# Shaping a helical minibinder against an Arf-GAP domain

How can a small protein cover exposed hydrocarbon without stranding the polar groups around it? This site on an Arf-GAP domain-containing protein from Bilateria mixes greasy side chains with hydroxyls and charges of both signs, and any polar group that loses its water needs another partner.

The target sequence: FSESALEGVGNGWTVTGAKRKQEEKHLKMLREMTSLPPNRKCFDCDQRGPTYANMTVGSFVCTTCSGILRGLNPPHRVKSISMTTFTQQEIEFLQKHSNEVCKHIWLGLYDDKSSVVPDFREPQKVKEFLQEKYEKKRW

The starting binder, 88 residues in four helices: PPPLSKKDKKEVEKAIRKILRYLKKPSSKKDKEVAKIARKIAKNAENEELRADAKDFLGEYDQDKRENDEEALYNLMYKFAKILIRMQ

Predicted starting complex, target first:
């Protein structure tokens, strides 16, 4: 299959030229945001190259943490940067927060020297860390 | 990224065919057929990125169905097909 298989498909649900251009602009903005130093790493585990936005808090996260976040109580809403369409309001929310602002909100008392960052190769320890952060609001 | 295995490529081709049928004439029966193959891919695909993409699709699919948001579902199907075509 080639992308030409998608040409002419979808006349029942029009994406206008203006809507399509806005979606392309929003994707470009997301890529630019994730290129900024605070956003180059997953907010929750520091793995490079986040692929998801956490719409509950406004952070950028990796695939692994996105799955863990969906399993929290209450679950966080995460969206794949590549798979979903973002509204202008969602883009503005991410711009206003990003990983740096989320650090101040969710890790305000966190001290790198006094707190041990979990080894993200151990998924259960990452989950416990995220439960401390989001469910117990320890920092 | 490594090319898809022969097994994964076969499942991706099936998924693309079902999505294209849905996009030409959407129906609940057809969207459920796409979800069924996406669940198979999410569980069984050898390629990690393909598994992740199928899981992403399913999370968004479930939300769009719950909200009965037919336009969001259509756009999701279109994006998933585009991603799968690029992965071939």
């Amino acid at each position: 299959f080639s992308e030409s298989a998608l040409e002419g498909v979808g006349n029942g649900w029009t994406v206008t030229g203006a809507k399509r251009k806005q979606e392309e602009k929003h994707l470009k903005m997301l890529r630019e945001m994730t290129s900024l130093p605070p956003n180059r790493k997953c907010f929750d585990c520091d793995q490079r190259g986040p692929t998801y936005a956490n719409m509950t808090v406004g952070s950028f996260v990796c695939t692994t943490c996105s799955g863990i976040l969906r399993g929290l109580n209450p679950p966080h809403r995460v969206k794949s940067i590549s798979m979903t369409t973002f509204t202008q309001q969602e883009i503005e929310f991410l711009q206003k927060h990003s990983n740096e602002v989320c650090k101040h909100i969710w890790l305000g008392l966190y001290d790198d020297k006094s707190s041990v960052v979990p080894d993200f190769r151990e998924p259960q320890k990452v989950k416990e860390f995220l439960q401390e952060k989001y469910e117990k609001k320890r920092w | 990224p490594p090319p898809l295995s022969k097994k994964d490529k076969k499942e991706v081709e099936k998924a693309i065919r079902k999505i294209l049928r849905y996009l030409k004439k959407p129906s609940s029966k057809k969207d459920k057929e796409v979800a069924k193959i996406a669940r198979k891919i999410a569980k069984n695909a050898e390629n990690e990125e393909l598994r992740a993409d199928a899981k992403d699709f399913l999370g968004e699919y479930d939300q769009d169905k719950r909200e009965n948001d037919e336009e969001a579902l259509y756009n999701l199907m279109y994006k998933f097909a585009k991603i799968l075509i690029r992965m071939q």

All structures and binding outcomes here were computational predictions, never measured. The starting binder had no reliably predicted position on the target. Each mutant was built on, and compared with, the best design so far, called the reference.

1. G59Q put a side chain on the binder's third helix, where the glycine had no contacts that could be assigned. Predicted binding was stronger, and this mutant became the reference. Gln59 hydrogen-bonded to the target's Tyr52 and Ser66. An amide can both donate and accept hydrogen bonds, so it probably gave the helix an anchor among these hydroxyls.

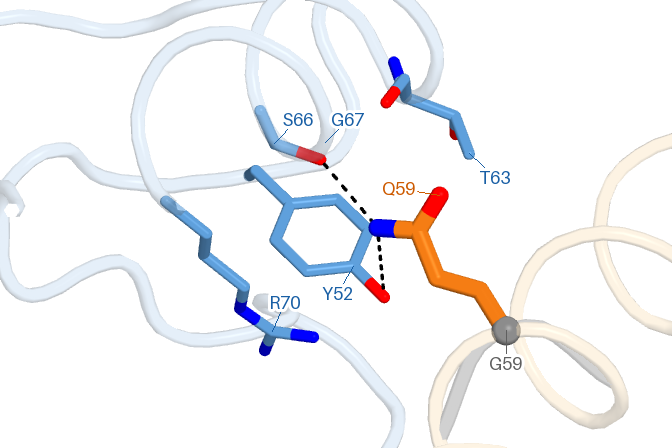
G59Q near target Tyr52 and Ser66, with the old binder overlaid on the new pose, the old side chain gray, the new one orange and target residues blue. The close-ups each come from a single predicted structure, whose polar contacts are dashed; the text goes by what most predictions agree on, which may be fewer bonds.

2. Y74F + A81D changed helix 4, where Tyr74 lay against the target's Asn11 and Trp13, and Ala81 grazed its Leu6. The predicted loss was large, and no dependable pose remained. A carboxylate beside leucine could be costly to desolvate, though the missing tyrosine hydroxyl may also have mattered.

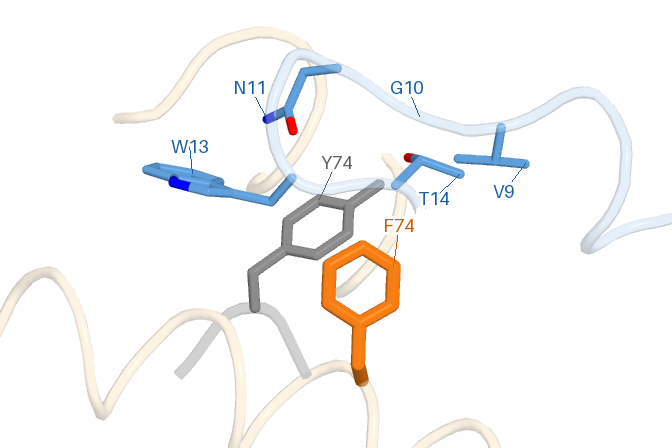
Y74F overlaid on the earlier pose, near target Asn11 and Trp13.

3. E13L + Y74H replaced a helix 1 glutamate touching the target's Phe1, along with that same tyrosine. The pair was superior by the score and was carried forward. Leu13 still met Phe1, His74 kept Trp13 but not Asn11, and the binder's Asp56 gained contact with target Thr63. Leucine plausibly suited an aromatic neighbor better than an acid did, but neither mutation was tested alone.

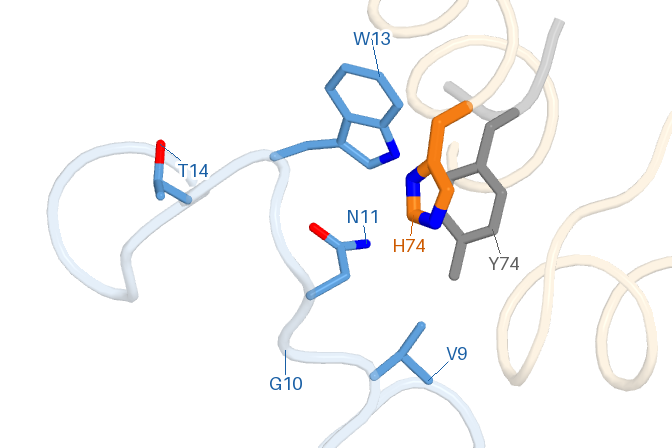
Y74H beside target Asn11 and Trp13.

4. L20F + D53I enlarged a helix 1 leucine resting on the target's Phe1 and Ala5, and removed a helix 3 acid at the edge of its Met83. Predicted binding was much weaker, and the binder's placement became uncertain. Both mutations put hydrophobic groups near hydrophobic partners, so the contacts offered no explanation.

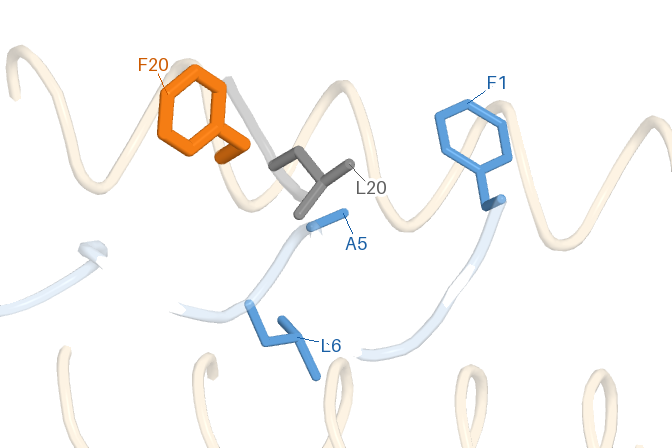
L20F overlaid on the earlier pose, near target Phe1, Ala5 and Leu6.

5. L20F + E71A + L76I paired the same phenylalanine with two mutations in helix 4, where Glu71 touched the target's Trp13 and Leu76 its Met83. This mutant was far inferior by the score and lacked a credible pose. Isoleucine branches close to the backbone and may have fitted poorly, but the blame could not be divided.

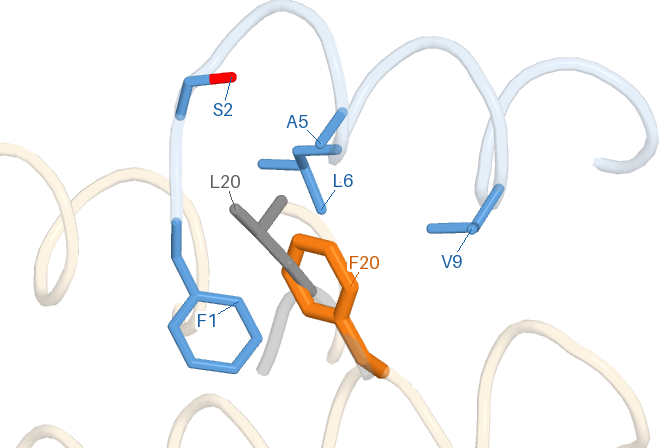
L20F near target Phe1, Ala5, Leu6 and Val9.

6. N75D + L76W altered neighbors in helix 4: Asn75 brushed the target's Val15 and Arg20, while Leu76 sat on its Met83. A large predicted loss followed, with no trustworthy placement. Aspartate might have paired with the arginine, but tryptophan may have needed more room than the methionine allowed.

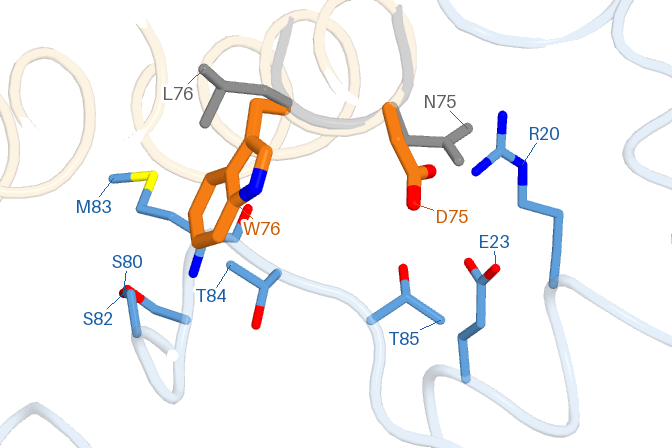
N75D and L76W overlaid on the earlier pose, near target Arg20 and Met83.

7. E71S + R86M removed two charges from helix 4. Glu71 had contacted the target's Trp13, and Arg86 had formed salt bridges with its Glu3 and Glu24. Predicted binding fell sharply, leaving the pose unresolved. Methionine has much of arginine's reach but no charge, so losing those bridges was a likely contributor.

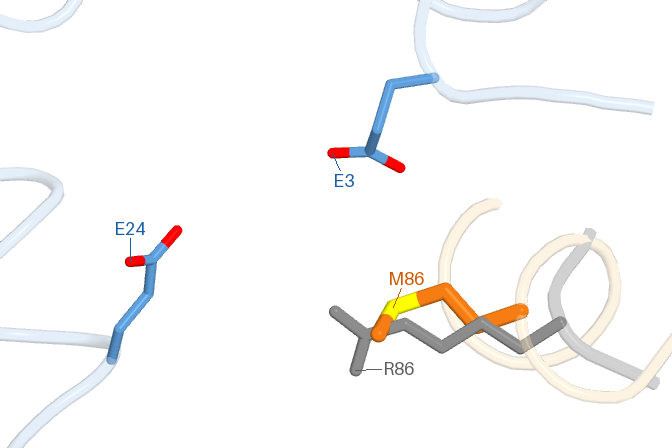
R86M near target Glu3 and Glu24.

8. E49K reversed a charge in helix 3, at a position with no consistent target contact. By the score it was far inferior, and the binder could no longer be placed with confidence. Direct contacts did not account for this; the reference's predicted pose may simply have been fragile.

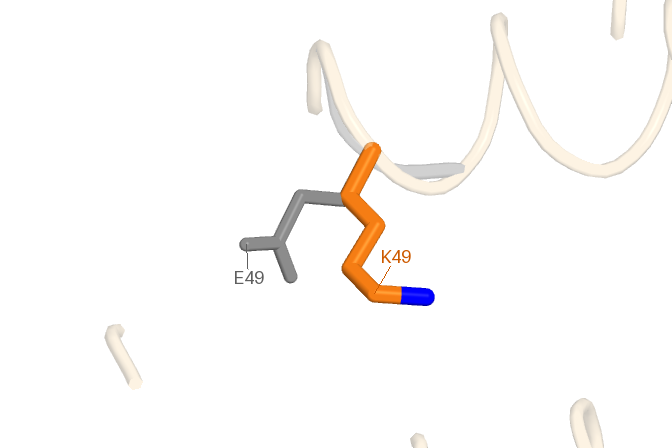
E49K overlaid on the earlier pose, with no target residue close enough to draw.

9. L20F + D31A + E49K + E71A combined three earlier mutations with one in helix 2. Leu20 touched the target's Phe1 and Ala5, Glu71 touched its Trp13, and Asp31 and Glu49 had no regular partners. The predicted gain was large, and all four entered the reference. Phe20 now spanned target Phe1, Ala5, Leu6 and Val9, while Ala71 only skimmed Trp13 and Ala31 and Lys49 stayed off the interface. The binder's Lys24 and Ala81 gained packing, and its Glu70, Lys82 and Ile85 lost some. Broader hydrophobic coverage may have helped, but three of these mutations had appeared in losing mutants, so their effect evidently depended on context.

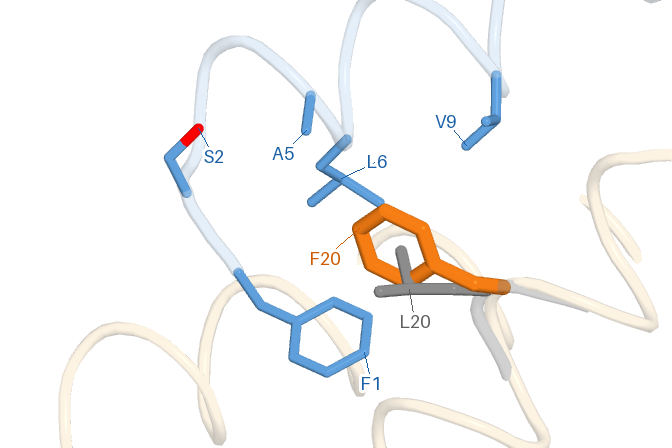
L20F beside target Phe1, Ala5, Leu6 and Val9.

10. E33K + L76I changed a helix 2 glutamate with no lasting target contact and the leucine on the target's Met83. Predicted binding was weaker. Lys33 found no partner, and Ile76 still reached Met83. The binder's Glu60 gained contact with that methionine as Asp56 lost it, and Lys79 left target Thr85. The altered branching perhaps disturbed the local fit.

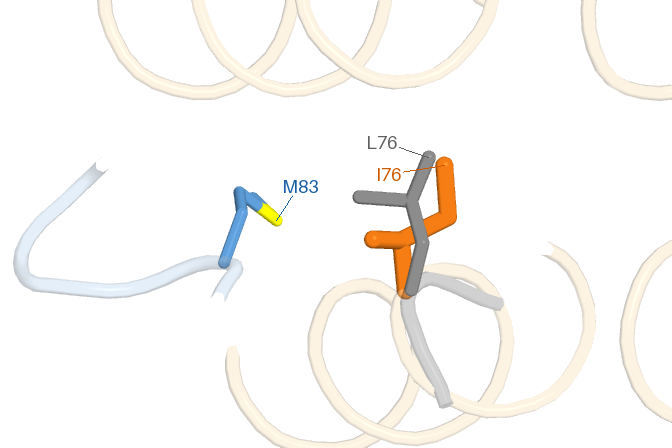
L76I beside target Met83.

11. E70I + H74L + Y78E + A81F reworked one face of helix 4. Glu70 grazed the target's Trp13, His74 met its Gly10 and Trp13, Tyr78 covered its Leu6, Gly10 and Arg20, and Ala81 touched Leu6. The result was a steep predicted loss, without a reliable pose. Trading the broad tyrosine ring for an acid may have uncovered a hydrophobic surface, and Phe81 may have crowded it.

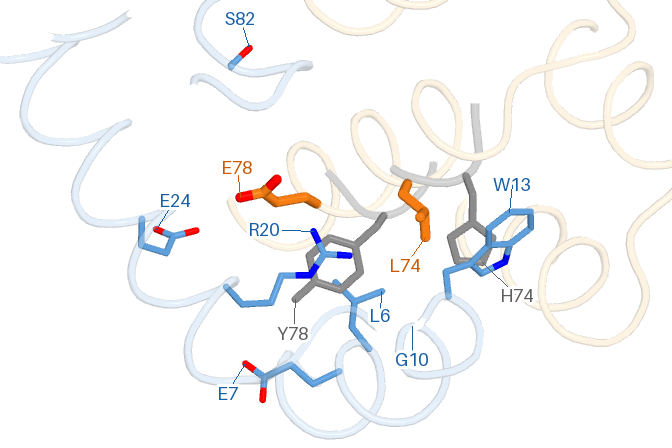
Y78E and H74L overlaid on the earlier pose, near target Leu6, Gly10, Trp13 and Arg20.

12. L76A + K79G + I85R + R86Q also fell in helix 4. Leu76 and Lys79 shared the target's Met83, and Lys79 also contacted its Thr84 and Thr85 and paired with its Glu23. Ile85 lay on target Ser2 and Leu6, while Arg86 bridged Glu3 and Glu24. Predicted binding was far weaker, with no settled placement. Removing packing and salt bridges together, while adding a helix-destabilizing glycine, offered several possible causes.

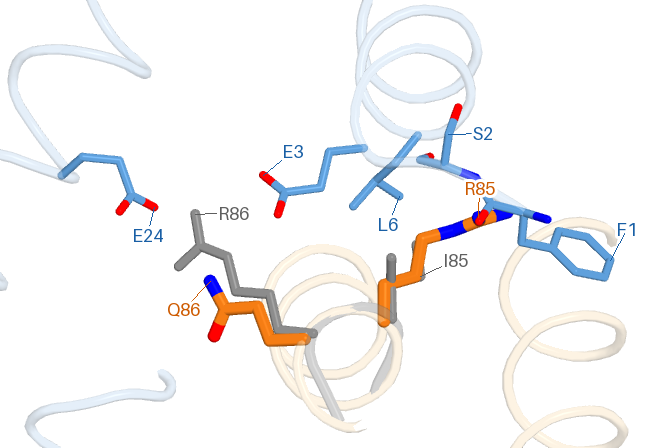
I85R and R86Q overlaid on the earlier pose, near target Glu3, Leu6 and Glu24.

13. L23F enlarged a helix 1 leucine that rested on the target's Val9. It proved far inferior by the score. Phe23 reached target Leu6, Val9 and Trp13, and the binder's C-terminal end gained contacts. However, its Lys24 left Val9, Asp56 left target Thr63, and Asn75 lost a hydrogen bond to target Arg20. The ring probably shifted the binder, buying local packing at the expense of distant contacts.

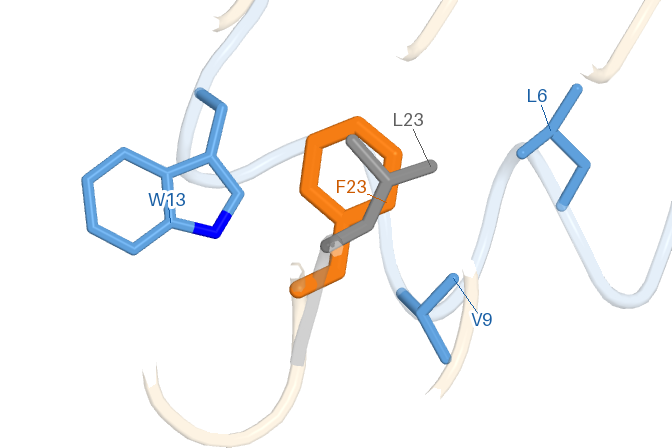
L23F beside target Leu6, Val9 and Trp13.

14. I16L + F20L + F57H + Q63F affected helices 1 and 3. Ile16 touched the target's Phe1, Phe20 covered its Phe1, Ala5, Leu6 and Val9, Phe57 met its Met83, and Gln63 brushed its Arg70. Predicted binding dropped heavily, and no convincing pose emerged. Thinner hydrophobic coverage at both Phe1 and Met83 was one possible reason.

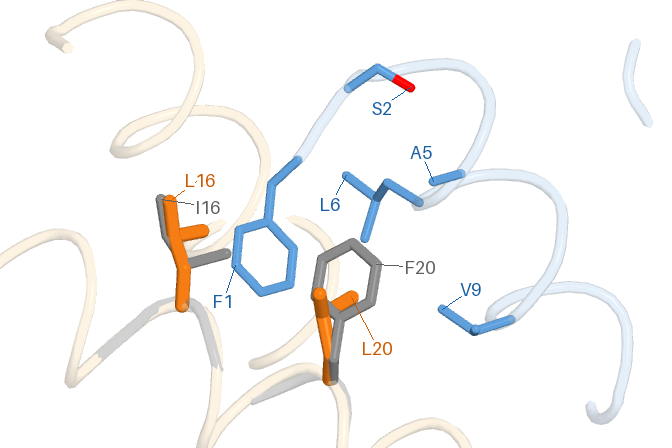
F20L and I16L overlaid on the earlier pose, near target Phe1, Leu6 and Val9.

15. H74E + K79R replaced the histidine on the target's Gly10 and Trp13, and the lysine linking its Glu23 with Met83, Thr84 and Thr85. The pair brought a large predicted loss. Arg79 preserved the lysine's contacts, Glu74 hydrogen-bonded to Trp13, and the binder's Tyr78 gained a hydrogen bond to target Glu7. Meanwhile, its Asp56 left Met83 and its Asn75 lost hydrogen bonds to target Arg20 and Thr85, which may have outweighed the additions.

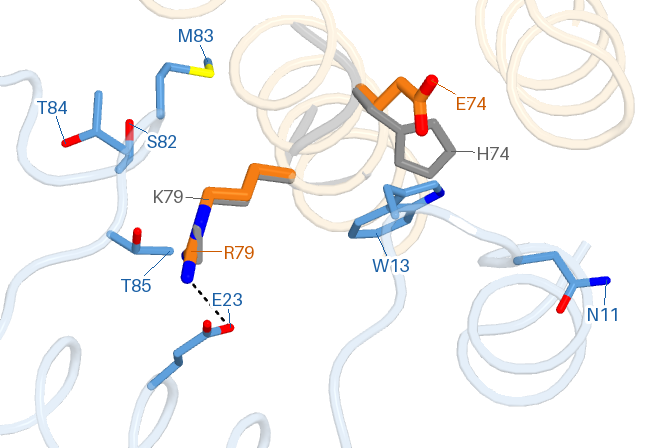
K79R and H74E near target Trp13, Glu23 and Met83.

16. I16E + D53I + I83V touched three helices. Ile16 lay on the target's Phe1, Asp53 skirted its Met83, and Ile83 packed against that methionine. Predicted binding was stronger, making this the new reference. Glu16 retained Phe1, while Ile53 and Val83 only grazed Met83. The binder's Asp56 gained a hydrogen bond to target Thr51 and Ile85 regained Phe1, although Asp56 and Phe57 left Met83 and Lys79 left Thr85. A small reseating may have helped, but the contacts singled out no cause.

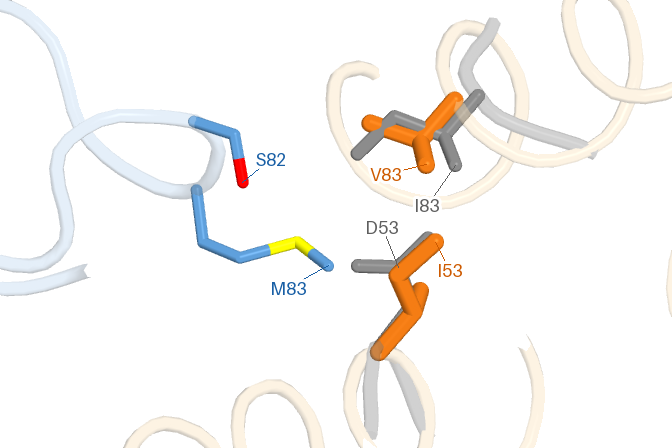
I83V and D53I near target Ser82 and Met83.

17. E16R + L76V + K79S changed the glutamate on the target's Phe1 and shortened two side chains on its Met83. Lys79 had also paired with target Glu23, close to the like-charged Arg20. This mutant was inferior by the score. Arg16 hydrogen-bonded to the backbone of Phe1, and Val76 and Ser79 still touched Met83, now joined by the binder's Phe57 and Glu60. The salt bridge vanished, as did the hydrogen bonds from Asn75 to target Arg20 and Thr85 and from Asp56 to Thr51. Those polar losses probably outweighed any relief of repulsion.

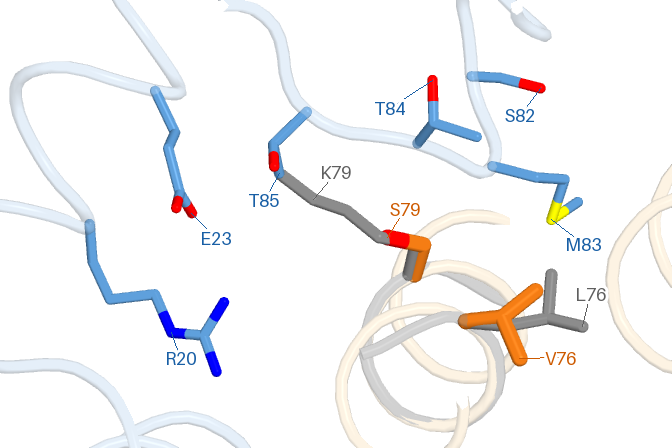
K79S and L76V near target Arg20, Glu23 and Met83.

18. E60D + L76F shortened a helix 3 acid and enlarged the leucine on the target's Met83. Glu60 had hydrogen-bonded to target Tyr52, touched Ser80 and formed a salt bridge with Arg70. Predicted binding was much weaker, and the pose became indeterminate. Aspartate may have fallen short of those partners, or phenylalanine may have crowded the methionine.

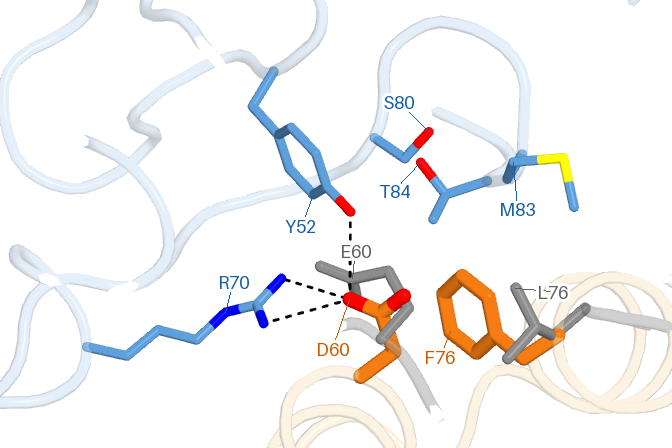
E60D and L76F overlaid on the earlier pose, near target Tyr52, Arg70 and Met83.

19. F20V + K24P + Q63I + R86I replaced Phe20 on the target's N-terminal hydrophobic patch, Lys24 on its Val9, Gln63 on its Arg70, and Arg86 between its Glu3 and Glu24. The predicted loss was large, and the binder moved to a different pose. Val20 met target Val101 and Ile105, Ile86 met Trp106, and Pro24 and Ile63 had no stable partners. Losing the ring and salt bridges, with a proline disrupting helix 1, likely undid the original fit.

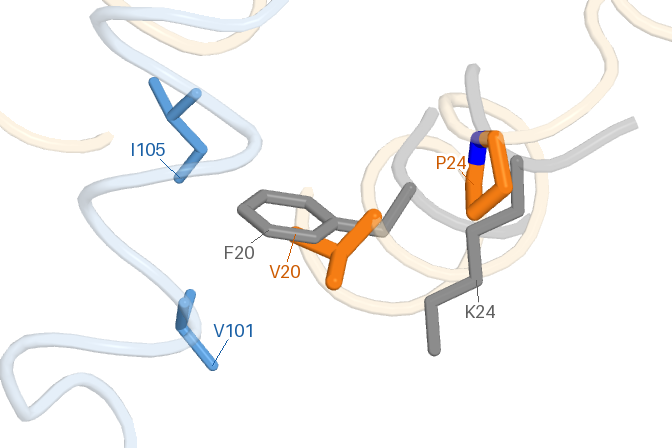
F20V and K24P near target Val101 and Ile105, with the old binder overlaid on the new pose.

The best design overall was mutant 16, which carried G59Q + E13L + Y74H + L20F + D31A + E49K + E71A + I16E + D53I + I83V. It had a confidently modelled interface and far stronger predicted binding than the start.

Its sequence: PPPLSKKDKKEVLKAERKIFRYLKKPSSKKAKEVAKIARKIAKNAENEKLRAIAKDFLQEYDQDKRENDEAALHNLMYKFAKVLIRMQ

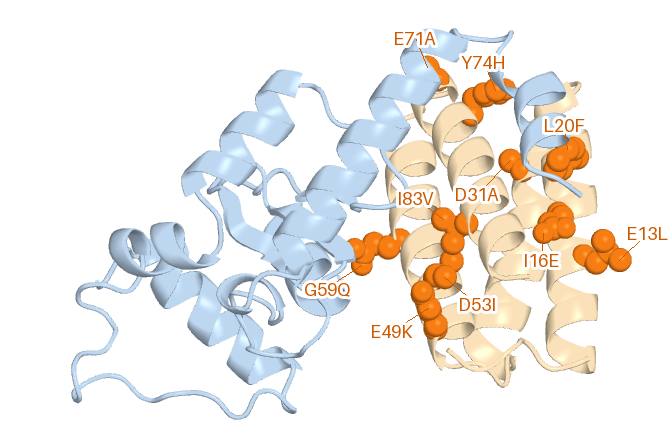
The final complex, with the target pale blue, the binder pale orange and side chains that differ from the start shown as orange spheres.

What did this target want? The predictions favored hydrophobic coverage of its Phe1, Ala5, Leu6 and Val9, supplied by the binder's Leu13, Phe20, Leu23, Tyr78, Ala81 and Ile85, with His74 against target Trp13. At the target's Met83, they favored the binder's Leu76, supported by Phe80. Every mutant that replaced Leu76 lost ground, although each carried other mutations.

Around those patches, the predictions favored polar side chains with the reach to meet their partners. The binder's Gln59 bonded to target Tyr52 and Ser66, Asp56 to Thr51 and Thr63, Glu60 to Tyr52 and Arg70, and Asn75 to Arg20 and Thr85. Positive charges on the binder's Lys79, Lys82 and Arg86 complemented the target's Glu23, Glu24 and Glu3.

The predictions argued against a bulky ring at binder position 23 and, less directly, against resizing Leu76, shortening Glu60, replacing Ala81 with an acid or a ring, or removing the positive charge at 79 or 86. They favored keeping the whole network intact over adding local contacts, and judging each mutation together with its companions.